Substitutions in a minibinder directed at a DUF3016 domain-containing protein

The target is a DUF3016 domain-containing protein from Gammaproteobacteria.

Target sequence: MNKIVIYTVIGSLTLLASNFSFAATAEVEWNEPEKYRDIRAGNETRKHFQNRVFKQLGDHFSKLAEQLPEGQTLKVKVTDVDLAGDVNFGGMNQVRIIKRVFSPRLEFSYQLLDKQNQEVTASDVDLKDLGFLDNHLKLRYRNRSFGYEKQMLDDWFSETFMTETIAKN

Starting binder sequence: QKKFSPEILEELRYLLENESLQDEEIREKIMELVEKDPGKYDTDDPYELMDDAENDVFDAIDAEENQ

Here is the predicted structure of the unmutated complex.
């Protein structure tokens, strides 16, 4: 009874434990960005601005994912982006104007995979911040590129993965 | 893996804690620090350069404050 079970378990765990552990990562796909509600450039070229949006928000998903257990992968498929504000094409400069009516929105789906590539959780997400001008925006996001969107992602991630983990106990 | 020296980060921390400073003044200070190490960022797009530099500075400050 005891000898056989002990040896089998020890051998199996030893073989599985030989893998390296790496920080959790994010893999972000931008699905059909021509259909997004608002990723319009102001004074930048359309290509440069769109690349900046994808890089900044994609890097932000990766930064958030680092808080997940080692070896996990957060797969994200972004299906809509409506940046806070709106570009004023009729003004003296084509700049993005922040007003209450131009609230930010992010639509995406995600799938979290553990280090054995098995699904931990998955969901469709539709973030809308109608009160974005009333929020306590972190200092690092104030008057900086995509700050409202980054704050929305911070709040979503914390509520989904940090609070939900505790609540599921 | 700090990208700025501890002395520079402490200066930026002091500027950020001083509520009388404008965000433009903070950005100007960040660009002064970038110019002292011009090869640090792999881009010639000024918008991307500022994005990357600001993220690095705030990341480093957040890391020092994390307990």
């Amino acid at each position: 009874m005891n000898k056989i079970v002990i040896y089998t378990v020890i051998g199996s765990l030893t073989l599985l434990a030989s893998n390296f552990s790496f920080a959790a990562t994010a893999e972000v796909e931008w699905n059909e960005p021509e259909k997004y509600r608002d990723i319009r450039a102001g004074n930048e070229t359309r290509k440069h601005f769109q690349n900046r949006v994808f890089k900044q928000l994609g890097d932000h998903f990766s930064k958030l994912a680092e808080q997940l257990p080692e070896g996990q992968t957060l797969k994200v498929k972004v299906t809509d982006v409506d940046l806070a504000g709106d570009v004023n094409f009729g003004g003296m400069n084509q700049v993005r104007i922040i007003k209450r009516v131009f609230s930010p929105r992010l639509e995406f789906s995600y799938q979290l995979l553990d280090k054995q590539n098995q699904e931990v959780t998955a969901s469709d997400v539709d973030l809308k911040d109608l009160g974005f001008l009333d929020n306590h925006l972190k200092l690092r996001y104030r008057n900086r590129s995509f700050g409202y969107e980054k704050q929305m992602l911070d709040d979503w991630f914390s509520e989904t993965f940090m609070t939900e983990t505790i609540a599921k106990n | 893996q700090k990208k700025f020296s501890p002395e520079i980060l402490e200066e930026l921390r002091y500027l950020l804690e001083n509520e009388s400073l404008q965000d433009e003044e903070i950005r100007e200070k960040i660009m002064e620090l970038v110019e002292k190490d011009p090869g640090k960022y792999d881009t010639d797009d000024p918008y991307e350069l500022m994005d990357d530099a600001e993220n690095d500075v705030f990341d480093a400050i957040d890391a020092e404050e994390n307990q």

All structures and binding outcomes described here are computed predictions, and none has been measured in an assay.

The first variant places methionine at binder position 27, leucine at 47 and glutamine at 48. The original Arg27 hydrogen-bonds to the backbone of target Asn143, Tyr47 rests against target Glu44 and Arg52, and Glu48 grazes target Arg52 and Lys55. Given these substitutions, the binder is predicted to bind worse. No reliable pose emerges. Losing the hydrogen bond or the aromatic ring could be responsible, but the effects cannot be separated, and the starting sequence remains the working design.

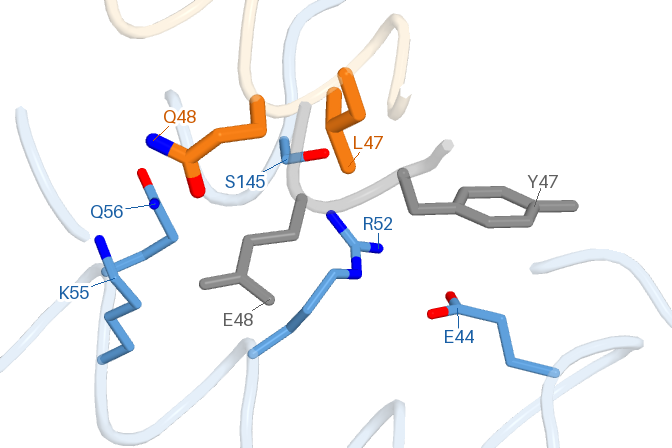
Leucine for Tyr47 and glutamine for Glu48, overlaid on the earlier pose near target Glu44, Arg52 and Lys55, with old side chains gray, new ones orange and target residues blue. Here and below, any dashes link polar atoms that lie close in one sampled model; the text counts only contacts that most of the models share.

Glutamate is next tried in place of Asp62, which forms a salt bridge from the binder's third helix to target Arg140. The predicted verdict is an improvement. Glu62 keeps that bridge, packs against the arginine and also pairs with target Lys63. Its extra methylene probably lets the same charge reach both basic residues. This variant becomes the working design.

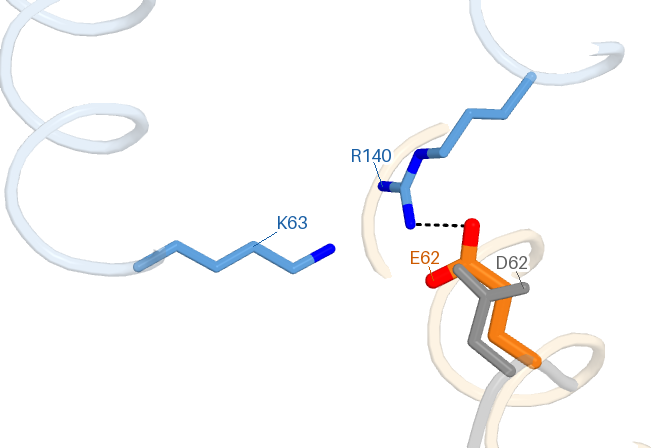
Glutamate in place of Asp62, with target Lys63 and Arg140.

Tyrosine in place of Glu19 alters a first-helix residue that only brushes target Arg142. It is predicted to reduce affinity sharply, and the complex can no longer be modelled with confidence. So faint an original contact does not explain so large a loss. Glu19 is retained.

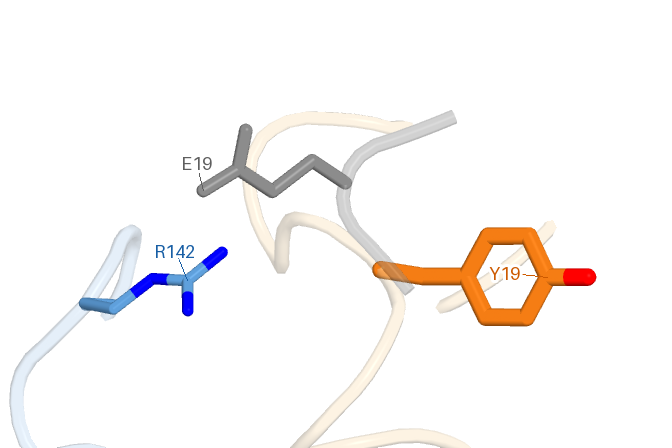
Tyrosine in place of Glu19, overlaid on the earlier pose beside target Arg142.

Aspartate in place of Asn55 changes a third-helix residue that hydrogen-bonds to target Gln56. One would expect this variant to bind far more weakly than the working design. Its pose is uncertain. Aspartate lacks the amide's hydrogen-bond donor, which may matter in this arrangement of the interface, and the substitution is set aside.

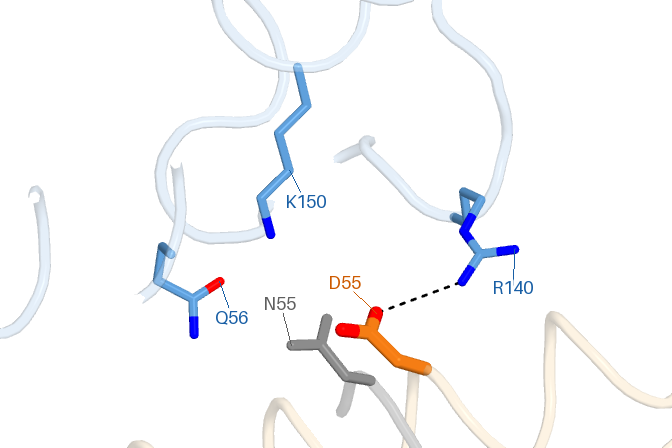
Aspartate in place of Asn55, with target Gln56, Arg140 and Lys150.

Valine in place of Leu33 affects a second-helix position with no persistent target contact. Predicted binding falls, and no dependable pose is found. Interface contacts offer no explanation, although valine, being shorter and less suited to helices, might unsettle the binder's own fold. Leu33 stays.

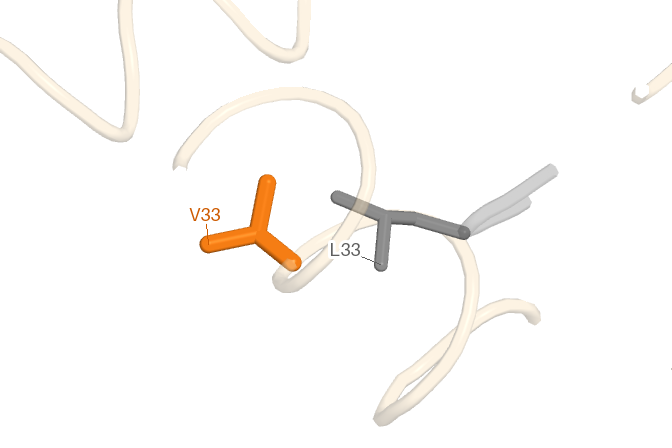
Valine in place of Leu33, overlaid on the earlier pose, with no target residue near enough to draw.

Another variant puts serine in place of both Asp51 and Phe58, and methionine in place of Asp59. Asp51 forms a salt bridge with target Arg52, hydrogen-bonds to Ser145 and lies against Gln56. Phe58 packs against target Arg140 and Arg144, while Asp59 pairs with target Lys63 and Arg140. So altered, the binder is predicted to bind far worse, and it has no convincing placement. Stripping two acids and a ring from a face that meets so many basic residues is a plausible cause, though no single loss can be blamed. The variant is dropped.

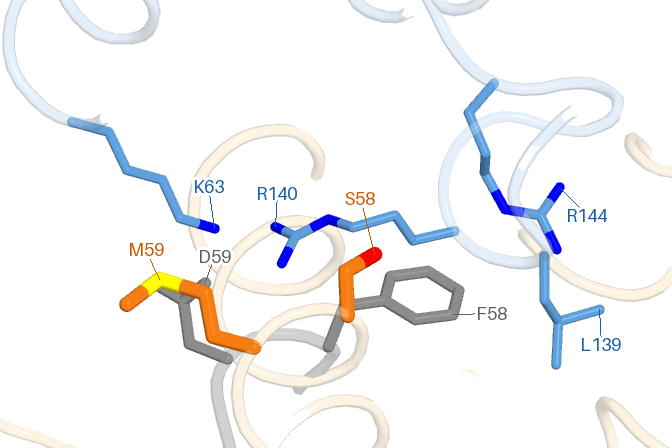
Serine for Phe58 and methionine for Asp59, overlaid on the earlier pose with target Lys63, Leu139, Arg140 and Arg144.

Threonine in place of Glu48 revisits the residue that skims target Arg52 and Lys55. The computed verdict is essentially no change. Thr48 settles against target Arg52, and the result suggests that the glutamate's charge contributes little here. The working design keeps Glu48.

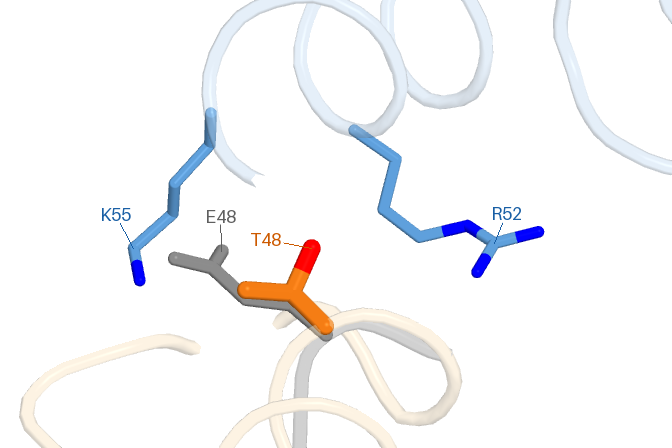
Threonine in place of Glu48, with target Arg52 and Lys55.

Glutamine in place of Glu54, aspartate in place of Asn55 and tryptophan in place of Phe58 are then introduced together. Beforehand, Glu54 forms a salt bridge with target Arg144, Asn55 hydrogen-bonds to target Gln56, and Phe58 leans on target Arg140 and Arg144. The combination is predicted to enhance affinity and becomes the working design.

The binder shifts on the target. Gln54 still packs against target Arg144, Asp55 forms salt bridges with target Arg140 and Arg144 and a backbone hydrogen bond with Arg140, and Trp58 lies against target Leu139 and Arg140. Binder Leu16 loses its contact with target Leu139, and binder Asp23 and Arg27 lose their hydrogen bonds to target Asn143. Since Asp55 alone is predicted to be strongly unfavorable, its value appears to depend on its neighbors. Neutralizing position 54 may relieve crowding of negative charge, and the larger ring may support the new pose, but neither is tested alone.

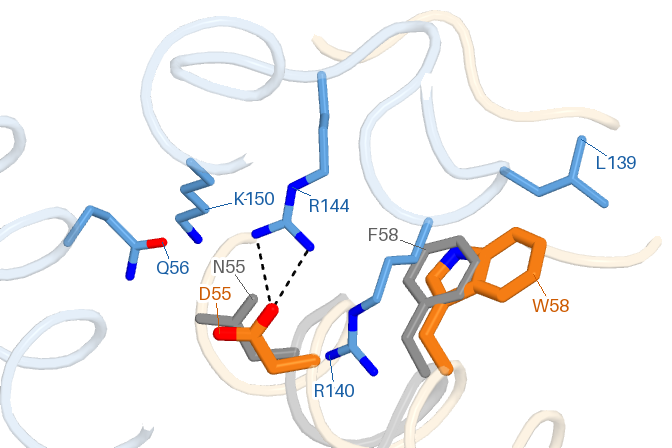
Aspartate for Asn55 and tryptophan for Phe58, with target Gln56, Leu139, Arg140, Arg144 and Lys150.

Asparagine in place of Asp52 removes the charge from a residue paired with target Lys55. One would expect weaker binding than with the working design. Asn52 makes only glancing contact with the lysine, while binder Asp51 gains a hydrogen bond to target Gln56. The salt bridge seems to be worth more than that bond in this background, and Asp52 is kept.

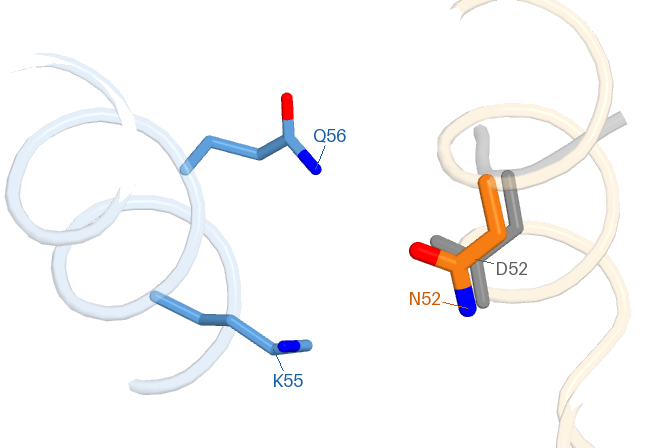
Asparagine in place of Asp52, with target Lys55 and Gln56.

Tyrosine in place of Glu19 is tried again, now that the glutamate has no steady partner on the target. Predicted binding is about level. Binder Tyr19 and Leu16 make backbone hydrogen bonds with target Asn143, and binder Asp51 gains a bridge to target Arg144. Meanwhile, binder Asp45 leaves target His48 and approaches the like charge of Glu44. These changes may cancel, and the contrast with the earlier result suggests that tolerance at position 19 depends on the pose. The tyrosine is not adopted.

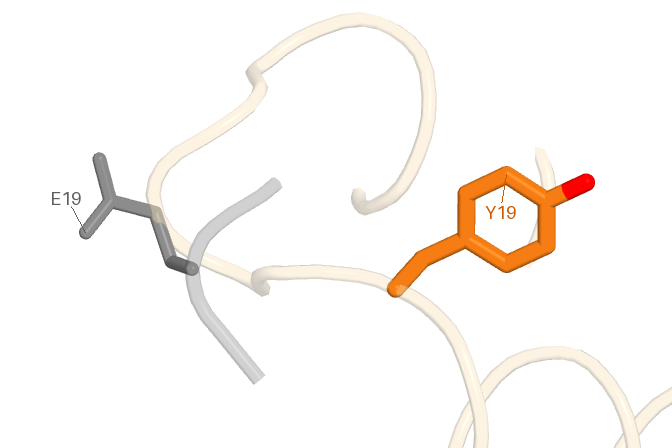
Tyrosine in place of Glu19, with the old binder overlaid on the new pose and no target residue near enough to draw.

Glutamate in place of Leu21 changes a loop residue at the fringe of target Asn143. With it, the binder is predicted to bind better. Glu21 is just as marginal a contact, although binder Gln54 gains a hydrogen bond to target Arg144. The local contacts hardly account for the gain, which may reflect added negative charge near a basic surface. Glu21 is carried forward.

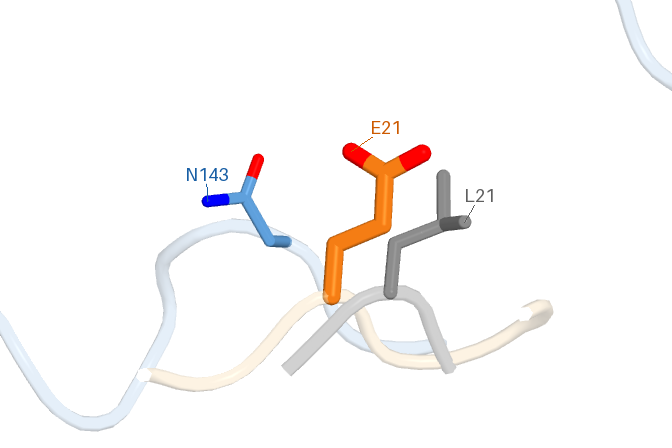
Glutamate in place of Leu21, with target Asn143.

In the same loop, valine is tried in place of Ser20, which hydrogen-bonds to the backbone of target Asn143. The modelled verdict is an improvement. Val20 packs against target Asn143 and Arg144, and binder Glu21 acquires a backbone hydrogen bond with Asn143, while the hydrogen bond from binder Gln54 to target Arg144 disappears. A compact nonpolar side chain apparently seats the two loops together better than a hydroxyl does. Val20 joins the working design.

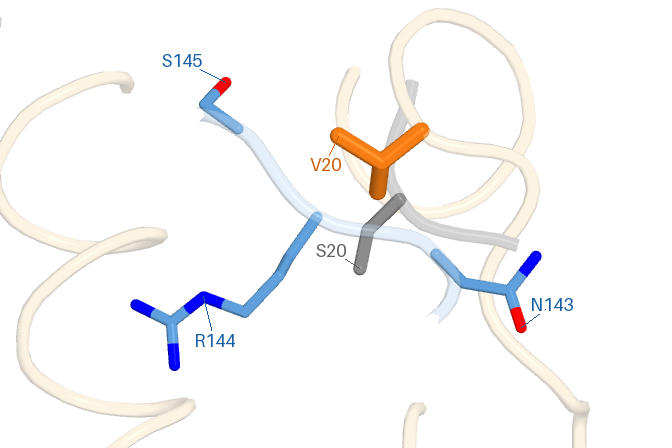
Valine in place of Ser20, with target Asn143, Arg144 and Ser145.

Asparagine in place of Asp52 is then revisited, with the aspartate still bridging to target Lys55. This time the change is predicted to be roughly affinity-neutral. Asn52 gives up the bridge and only grazes target Gln56. The revised loop may make this bridge more dispensable, but with nothing gained, Asp52 remains.

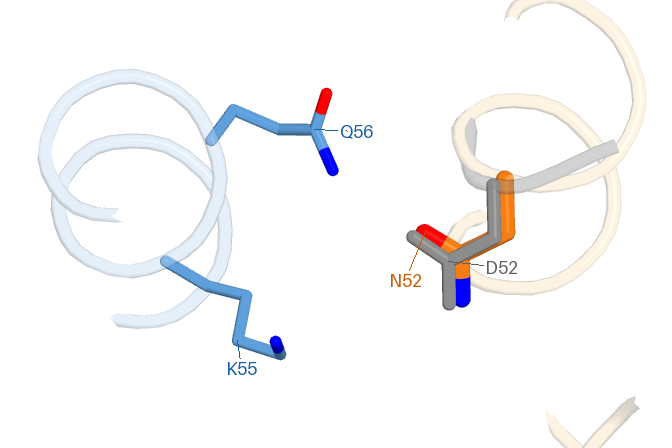
Asparagine in place of Asp52 in the binder carrying Val20 and Glu21, with target Lys55 and Gln56.

A further variant has leucine in place of Glu19, valine in place of Asp52 and glutamate in place of Trp58. The original residues, respectively, brush target Asn43, pair with target Lys55, and pack against target Leu139 and Arg140. One would expect it to bind far more weakly, and no trustworthy pose is obtained. Because positions 19 and 52 have each tolerated a substitution, loss of the tryptophan is the leading suspect, although leucine and valine are untested on their own. The working design is unchanged.

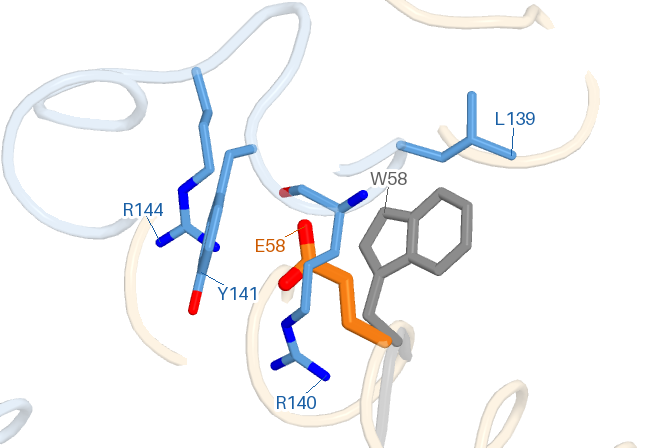
Glutamate in place of Trp58, overlaid on the earlier pose with target Leu139, Arg140, Tyr141 and Arg144.

Phenylalanine in place of Asp45 alters a loop residue that rests on target His48 and hydrogen-bonds to it. Computed binding stays about flat. Phe45 packs against target Glu44 and His48, binder Glu48 and Asp51 pack against target Arg52, and binder Gln54 hydrogen-bonds to the backbone of target Asn143. However, binder Tyr47 loses contact with target His48, and binder Asp52 loses its bridge to target Lys55. The exchange seems even, and Asp45 is retained.

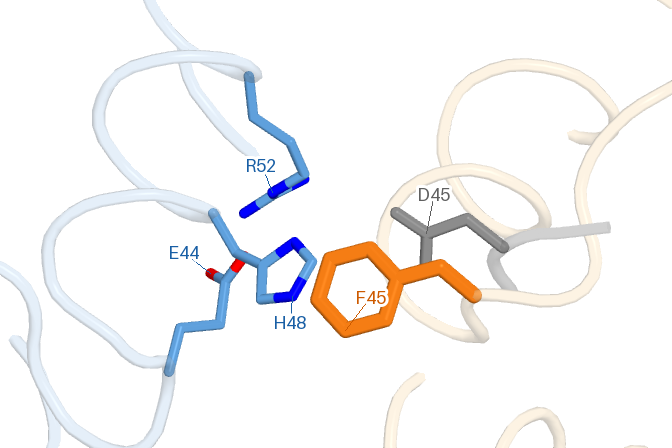
Phenylalanine in place of Asp45, with target Glu44, His48 and Arg52.

Tryptophan in place of Tyr47 enlarges a ring that lies against target Glu44, His48 and Arg52. The binder is expected to bind much as before. Trp47 meets the same residues, suggesting that tyrosine already covers the useful surface, so Tyr47 stays.

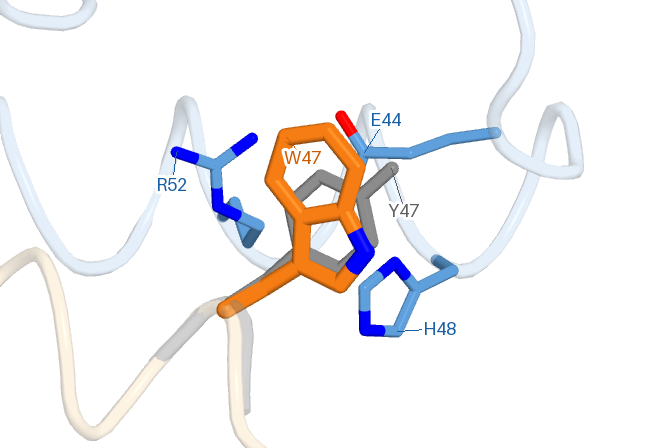
Tryptophan in place of Tyr47, with target Glu44, His48 and Arg52.

The best design overall is therefore the one reached with valine at position 20. It carries Val20, Glu21, Gln54, Asp55, Trp58 and Glu62, has a confidently modelled interface, and is predicted to bind far better than the starting binder.

Final binder sequence: QKKFSPEILEELRYLLENEVEQDEEIREKIMELVEKDPGKYDTDDPYELMDDAQDDVWDAIEAEENQ

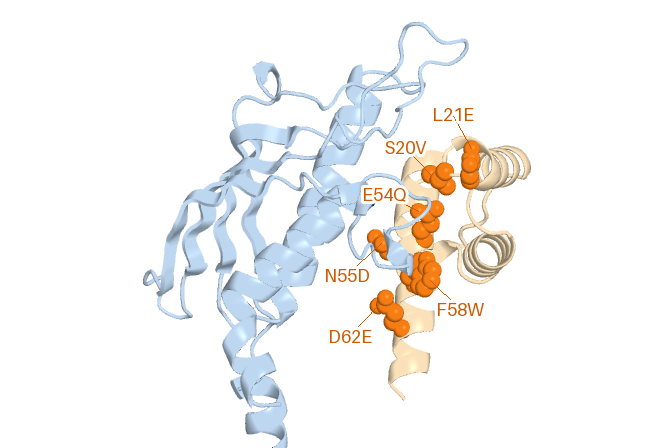
The final complex, with the target pale blue, the binder pale orange and the side chains that differ from the start shown as orange spheres.

The predictions favor a binder that presents an acidic helix to this largely basic site. In the final pose, binder Asp51 pairs with target Arg52, binder Asp55 with target Arg140, Arg144 and Lys150, and binder Asp59 with target Lys63 and Arg140. The longer glutamate is preferred at binder position 62, also facing Arg140, whereas the bridge from binder Asp52 to target Lys55 matters only in some backgrounds. Asp55 is favored in company with Gln54 and Trp58, but not alone.

Alongside these charges, the predictions favor a large ring at binder position 58 against target Leu139 and Arg140, and either tyrosine or tryptophan at 47 against target Glu44, His48 and Arg52. The binder loop facing target Asn143 and Arg144 does best with a compact nonpolar residue at 20 and glutamate at 21. Extra bulk at 45 or 47 brings no predicted gain. The predictions weigh against removing the rings together with nearby acids, and against shortening Leu33 to valine, even though it lies away from the interface.